Target, an IclR-family transcriptional regulator from Geodermatophilaceae: MDAADKALQLVVLLQTTESVSVSEAAAHLDVARSTAHRLLATLRHREFAVQSGDRRYRAGPALRRTVARPRSTSALVELAAPLLRRLRDEVDETVHLVVLDGAEVVFLHSEESRQPLRIGSRAGARLPARHASGGKVLLAALEPAEVDARLGGELTATELAALHEQLAGVRAAGYGLNQGDTEPGISAIGVPVLDDHGVAIAAVSVSVPAMRLPRARLPELTGALRRCAADLTSLAG

Starting design, a 72-residue minibinder: MKIKELTAEEVEELVEKYKDEFEFFLPFNPSEDLSEEIKEAIEKGKAVNFGPGNSFAVFKHKGRPLVARRKK

A model of the two together, with the target as the first chain:
């Protein structure tokens, strides 16, 4: 009970602090240094903590996978908003940050084009992931079995096989594309945002009135999206 | 009176004619901050055209609402 309670307090500390030393953990938990060392070693063994070259402990892979979604979403939006404003100014189209939630994408943030005709903000909206450009790149980053788990109850076997073929194309291209197939009159491009472990954690996308997305414009937009995604990866890392 | 459906060419012409006074957008519900008057017009499919004293107009493009809203 006490040891388990102290270990959980230490997990919380690792979530709220960039790093801790054994002495800092001991002080925080009000325990002997030897006790803190043992607790950190236990967390390290289970990959809830990692020890860096500076001998300090940080949140490990097991903890990052468990905790990221609610708090990481707010922090991610704060980091992304200035980058999305810059992207919007560069391409002058409405741009979005999206995340995967089950079989859907959630639009976390949008920056609207300044042009006289624009796509409105989608912040707070949800769409089926398989129909959204950002959703396609996020599904493409999952193992095939995970895609099946999320969508297998909604799709026939034929539809699911067609989805996997589409996602293979998305992986090869490095972006997802919608050309009015889900939202008539609107085209969209999405690219993945990776964390410092190479895992896709979000996507950035651009939505345009379809009349403004001729084929010749794809390299410009995909290039700008990839640069924005890379910048967000650097800041989030 | 029903909301008028515009072709891409008609949208471009309308935007060019009124862009100094109006912004145009394809709203996405629920993420769009629209006045209750605009929401009501869209919901009821009732046309609101440009005219003296009107702060907005509502059209359609490819089945989606296209809103013109007076700037500022």
């Amino acid at each position: 009970m006490d040891a388990a309670d102290k270990a959980l307090q230490l997990v919380v500390l690792l979530q709220t602090t960039e790093s801790v030393s054994v002495s800092e953990a001991a002080a925080h938990l009000d325990v002997a240094r030897s006790t803190a060392h043992r607790l950190l070693a236990t967390l390290r063994h289970r990959e809830f903590a990692v020890q860096s070259g500076d001998r300090r402990y940080r949140a490990g892979p097991a903890l990052r996978r468990t905790v990221a979604r609610p708090r990481s979403t707010s922090a991610l939006v704060e980091l992304a908003a200035p980058l999305l404003r810059r992207l919007r100014d560069e391409v002058d189209e409405t741009v979005h940050l999206v995340v995967l939630d089950g079989a859907e994408v959630v639009f976390l943030h949008s920056e609207e084009s300044r042009q006289p005709l624009r796509i409105g903000s989608r912040a707070g909206a949800r769409l089926p992931a398989r129909h959204a450009s950002g959703g396609k790149v996020l599904l493409a980053a999952l193992e095939p079995a995970e895609v099946d788990a999320r969508l297998g109850g909604e799709l026939t076997a034929t539809e699911l096989a067609a989805l996997h073929e589409q996602l293979a194309g998305v992986r090869a291209a490095g972006y997802g594309l919608n050309q009015g197939d889900t939202e008539p009159g609107i085209s969209a491009i999405g690219v993945p945002v990776l964390d410092d472990h190479g895992v896709a954690i979000a996507a950035v996308s651009v939505s345009v009135p379809a009349m403004r997305l001729p084929r010749a414009r794809l390299p410009e937009l995909t290039g700008a999206l990839r640069r924005c995604a890379a910048d967000l990866t650097s800041l989030a890392g | 009176m029903k909301i008028k459906e515009l072709t891409a060419e008609e949208v471009e012409e309308l935007v060019e004619k009124y862009k100094d006074e109006f912004e145009f957008f394809l709203p996405f519900n629920p993420s769009e901050d629209l006045s209750e008057e605009i929401k009501e017009a869209i919901e009821k499919g009732k046309a609101v055209n440009f005219g003296p004293g009107n702060s907005f107009a509502v059209f359609k493009h490819k089945g989606r609402p296209l809103v013109a809203r007076r700037k500022k």

The site centres on target residues P116 to G120, which pair with the binder's first strand through backbone hydrogen bonds from F24 and L26. The binder's first helix rests on target P116 and M211, while binder K62 and R64 meet target P184 to I186. Throughout, residues numbered above 100 are the target's, and the rest are the binder's. All structures and effects on binding described here are computed, not measured in a laboratory.

## Variant 1: F24→W/L26→R

In the prediction, F24→W/L26→R renders the binder far less sticky toward the target. Originally, F24 lies against target L117 and L26 against I119; the variant has no reliable placement. A bulkier ring or a charge among these nonpolar side chains could each be responsible.

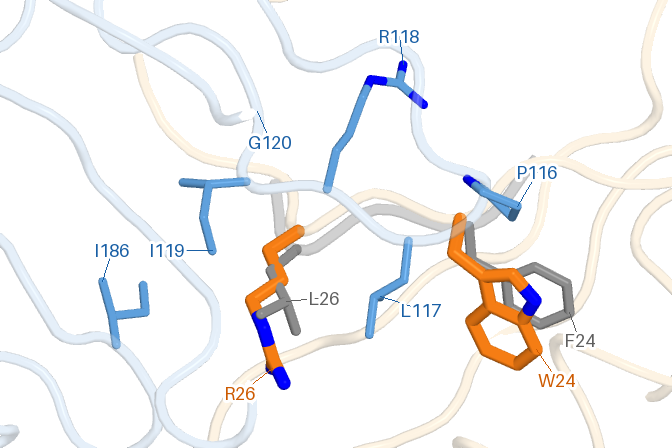
F24→W/L26→R laid onto the earlier pose near target P116 to G120 and I186, with old side chains gray, new ones orange and target residues blue. These views use one predicted model apiece and draw its polar contacts as dashes; some don't hold up in repeat predictions, and the text doesn't count them.

## Variant 2: E12→I/F24→W

E12→I/F24→W is predicted to bind more weakly than the running best, still the starting design. There E12 touches target M211, but the new complex is too uncertain to interpret. Tryptophan at 24 is common to both setbacks and may fit poorly beside L117, though it is not tested alone.

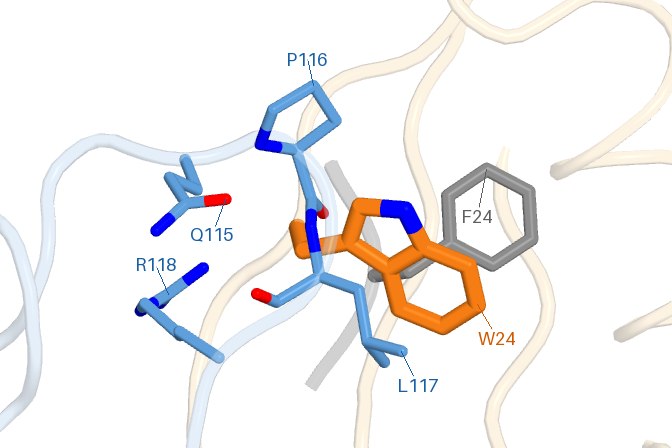
F24→W laid onto the earlier pose, beside target Q115 to R118.

## Variant 3: L26→F

The predicted affinity of the L26→F variant comes out ahead of the running best. Phenylalanine keeps leucine's contact with target I119 and its backbone bonds to R118 and G120, and also reaches L117 and P209. The ring probably fills this hydrophobic patch more completely. Elsewhere, binder V15 gains contact with L117, and R64 forms a salt bridge with target E183. L26→F is carried forward.

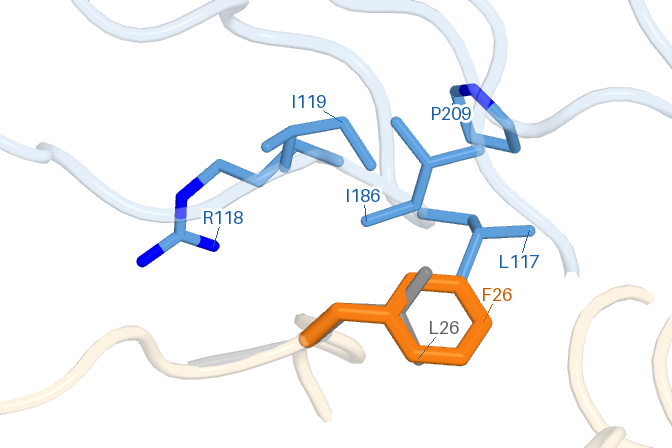
L26→F among target L117, R118, I119, I186 and P209.

## Variant 4: F24→Y/R64→S

With F24→Y/R64→S in place, the modelled binder falls far short of the running best and finds no dependable pose. Tyrosine adds a hydroxyl to the ring beside target L117, while serine removes the side chain that reaches E183 and I186. Their effects cannot be separated.

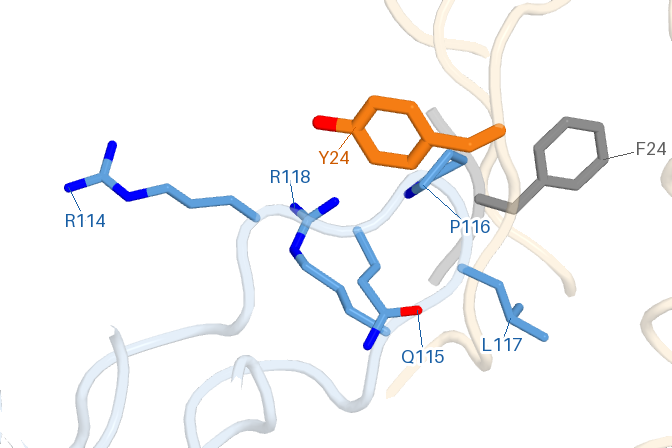
F24→Y laid onto the earlier pose, beside target R114 to R118.

## Variant 5: E23→Y

The E23→Y change is about neutral for predicted binding. A salt bridge to target R118 gives way to tyrosine packing against the same arginine, plausibly an even trade. Binder V11 loses contact with M211 and K62 with G185, while R69 no longer sits near the like-charged R118. The substitution is not adopted here.

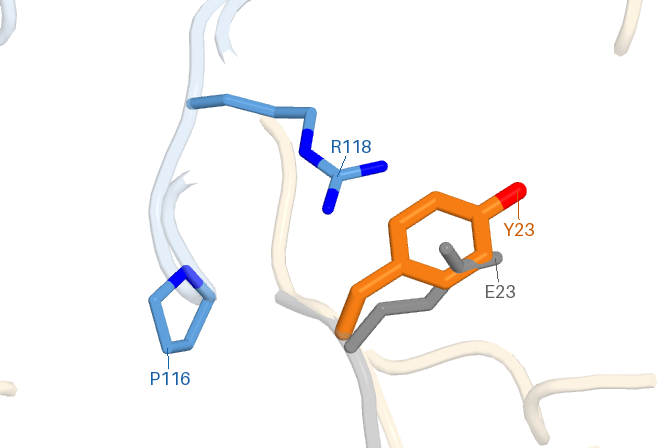
E23→Y beside target P116 and R118.

## Variant 6: F24→E/R64→I/R69→A

According to the prediction, F24→E/R64→I/R69→A makes the binder far worse at holding the target, leaving its position unresolved. Glutamate replaces the ring against target L117 with a charge, and isoleucine cannot form the E183 salt bridge. Either might outweigh any relief from removing R69's positive charge near target R118.

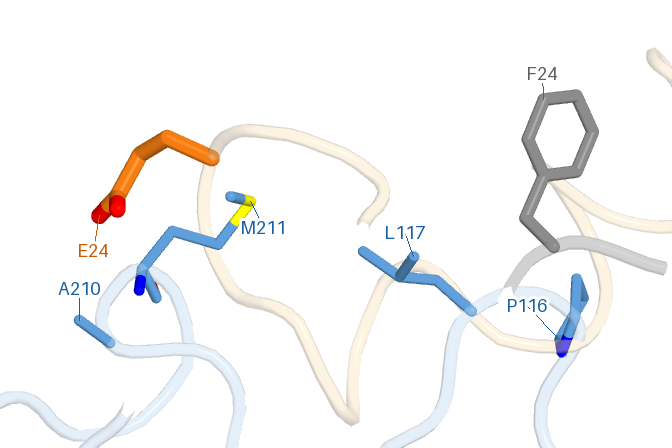
F24→E laid onto the earlier pose, near target P116, L117, A210 and M211.

## Variant 7: E23→P

E23→P leaves the modelled binder far less sticky, with no convincing bound arrangement. Losing the R118 salt bridge is an unlikely explanation, since tyrosine loses it harmlessly. Proline restricts the backbone and lacks an amide hydrogen, so it probably distorts the strand just where pairing with the target begins.

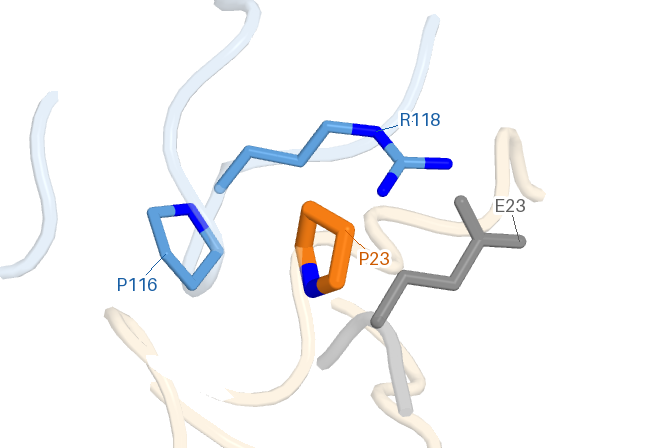
E23→P laid onto the earlier pose, beside target P116 and R118.

## Variant 8: E12→L/E23→Y

Against the running best, E12→L/E23→Y is computed to bind more strongly. Leucine touches target M211 as glutamate does, and tyrosine again trades the salt bridge for packing against R118. Because E23→Y alone is neutral, the gain points to L12, alone or together with Y23. A nonpolar side chain is likely the better partner for methionine, and the earlier setback with isoleucine here may reflect the accompanying W24. Both substitutions are carried forward.

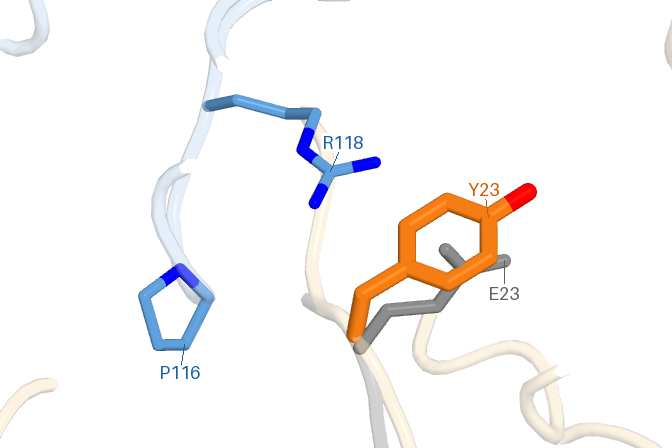
E23→Y with target P116 and R118.

## Variant 9: R64→E

Set against the running best, the R64→E variant comes out behind in predicted affinity. Arginine pairs with target E183 and lies against I186, despite sitting near R122. Glutamate contacts only P184, and binder F26 picks up I186. Reversing the charge may turn attraction to E183 into repulsion.

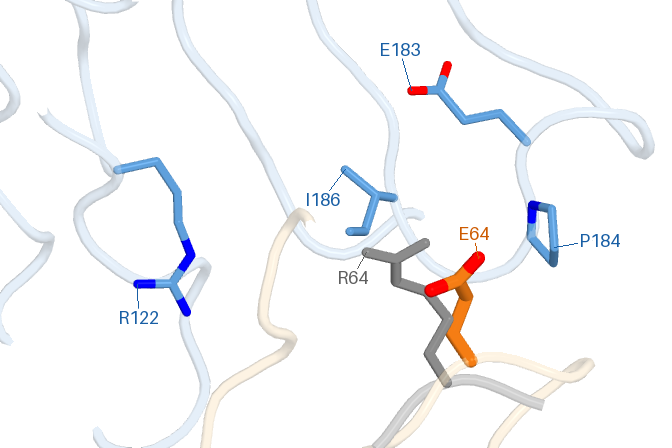
R64→E near target R122, E183, P184 and I186.

## Variant 10: F25→W/D33→H

With F25→W/D33→H, the binder is predicted to underperform the running best by a wide margin. Beforehand, F25 rests on target R118 and D33 sits near the like-charged E112; afterwards, no pose is trustworthy. Tryptophan may crowd the paired strands, but histidine's part is unknown.

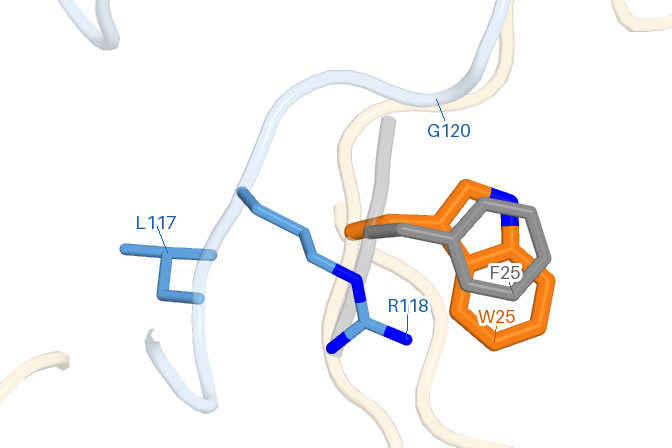
F25→W beside target L117, R118 and G120.

## Variant 11: F25→I

F25→I makes little difference to computed binding. Isoleucine keeps the contact with target R118 and adds G120, while binder V11 regains M211. Position 25 apparently does not need an aromatic ring. The running best is unchanged.

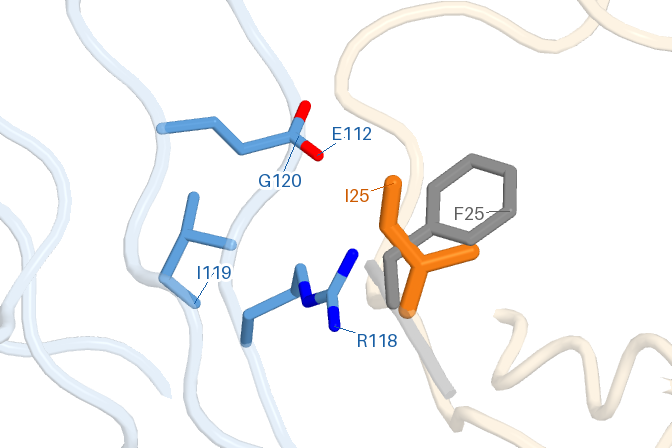
F25→I near target E112, R118, I119 and G120.

## Variant 12: E32→S/F50→L/R64→Q

E32→S/F50→L/R64→Q is expected to make the binder better at holding the target. Glutamine gives up arginine's salt bridge and I186 contact, settling against target E183 and P184 with no charge to oppose R122. Binder F26 gains I186, and F28 gains E183. A neutral residue may suit this area of mixed charge. Loop positions 32 and 50 make no lasting target contact before or after, but could contribute indirectly. All three substitutions are carried forward.

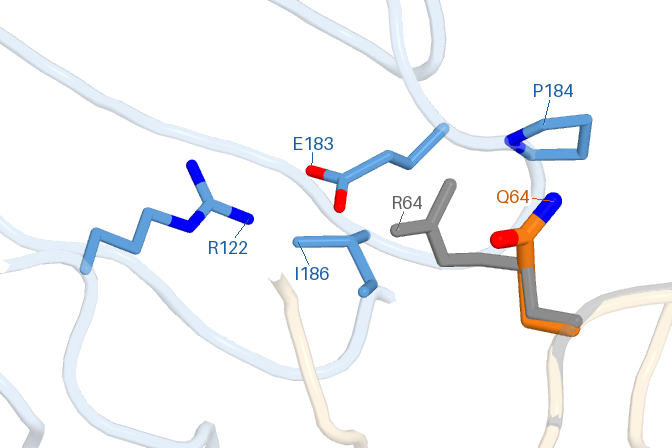
R64→Q near target R122, E183, P184 and I186.

## Variant 13: Y23→F/L66→T

As modelled, Y23→F/L66→T renders the binder far less sticky, and its placement becomes uncertain. In the running best, Y23 lies against target R118 and L66 only grazes L117. These contacts do not explain so large a loss; the missing hydroxyl or a disturbance of the binder's fold by threonine might.

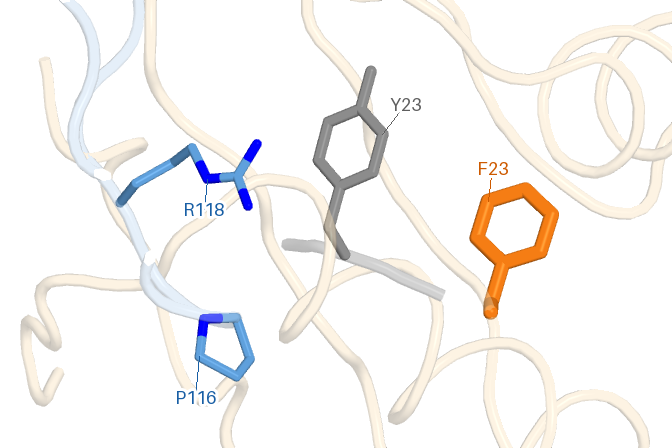
Y23→F laid onto the earlier pose, beside target P116 and R118.

## Variant 14: F25→S/V48→P

Predicted binding is stronger for F25→S/V48→P than for the running best. Where phenylalanine rests on target R118, serine merely brushes R118 and G120, and loop position 48 has no steady target contact in either form. Binder F26 gains a backbone hydrogen bond to R122, while F28 loses E183. A smaller side chain may let the strand settle, or proline may stiffen its loop. Both substitutions are carried forward.

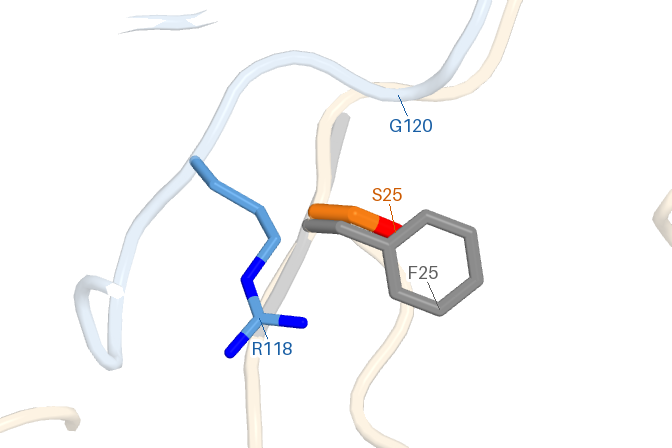
F25→S beside target R118 and G120.

## Variant 15: D33→E/K62→L

The computed affinity of the D33→E/K62→L variant comes out about even with the running best. Unlike aspartate, glutamate does not stay near target E112, and leucine touches P184 just as lysine does. With packing so little altered, a tie is plausible. Neither substitution is kept.

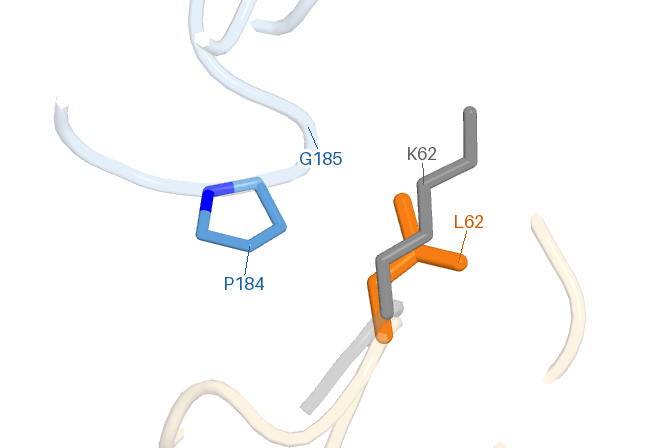
K62→L beside target P184 and G185.

## The resulting design

The overall best is variant 14, which carries E12→L/E23→Y/F25→S/L26→F/E32→S/V48→P/F50→L/R64→Q. It is predicted to bind far better than the starting design, with a confidently modelled interface.

Its sequence: MKIKELTAEEVLELVEKYKDEFYFSFPFNPSSDLSEEIKEAIEKGKAPNLGPGNSFAVFKHKGQPLVARRKK

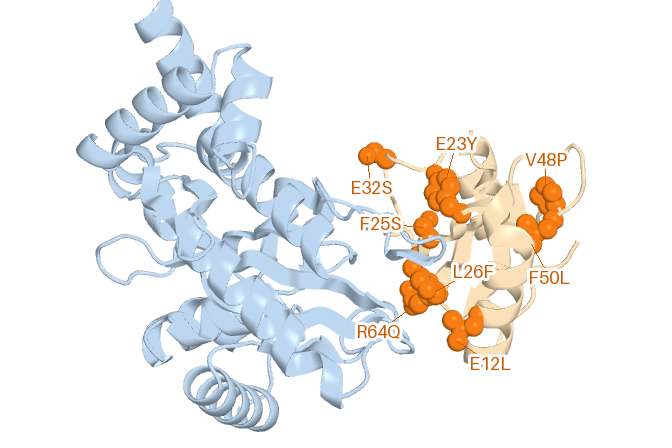
The whole final complex, with the target pale blue, the binder pale orange and side chains that differ from the start as orange spheres.

## What this target wants

The predictions favor a binder strand whose backbone pairs with target P116 to G120 through positions 24 and 26. Phenylalanine at 26 has the clearest support, covering target L117, I119, I186 and P209. Phenylalanine at 24 is worth keeping, since every variant replacing it fares worse, although each also carries other substitutions. Binder F28 extends the interface to target R122, A125 and L127.

Around that core, the predictions favor leucine at 12 against target M211 and accept tyrosine or glutamate at 23 against R118. Small serine at 25 and neutral glutamine at 64 belong to improved designs, but share the credit with loop substitutions. The predictions argue directly against proline at 23 and glutamate at 64. More tentatively, they argue against tryptophan at 24 or 25, a charge at 24 or 26, and the Y23→F/L66→T pair.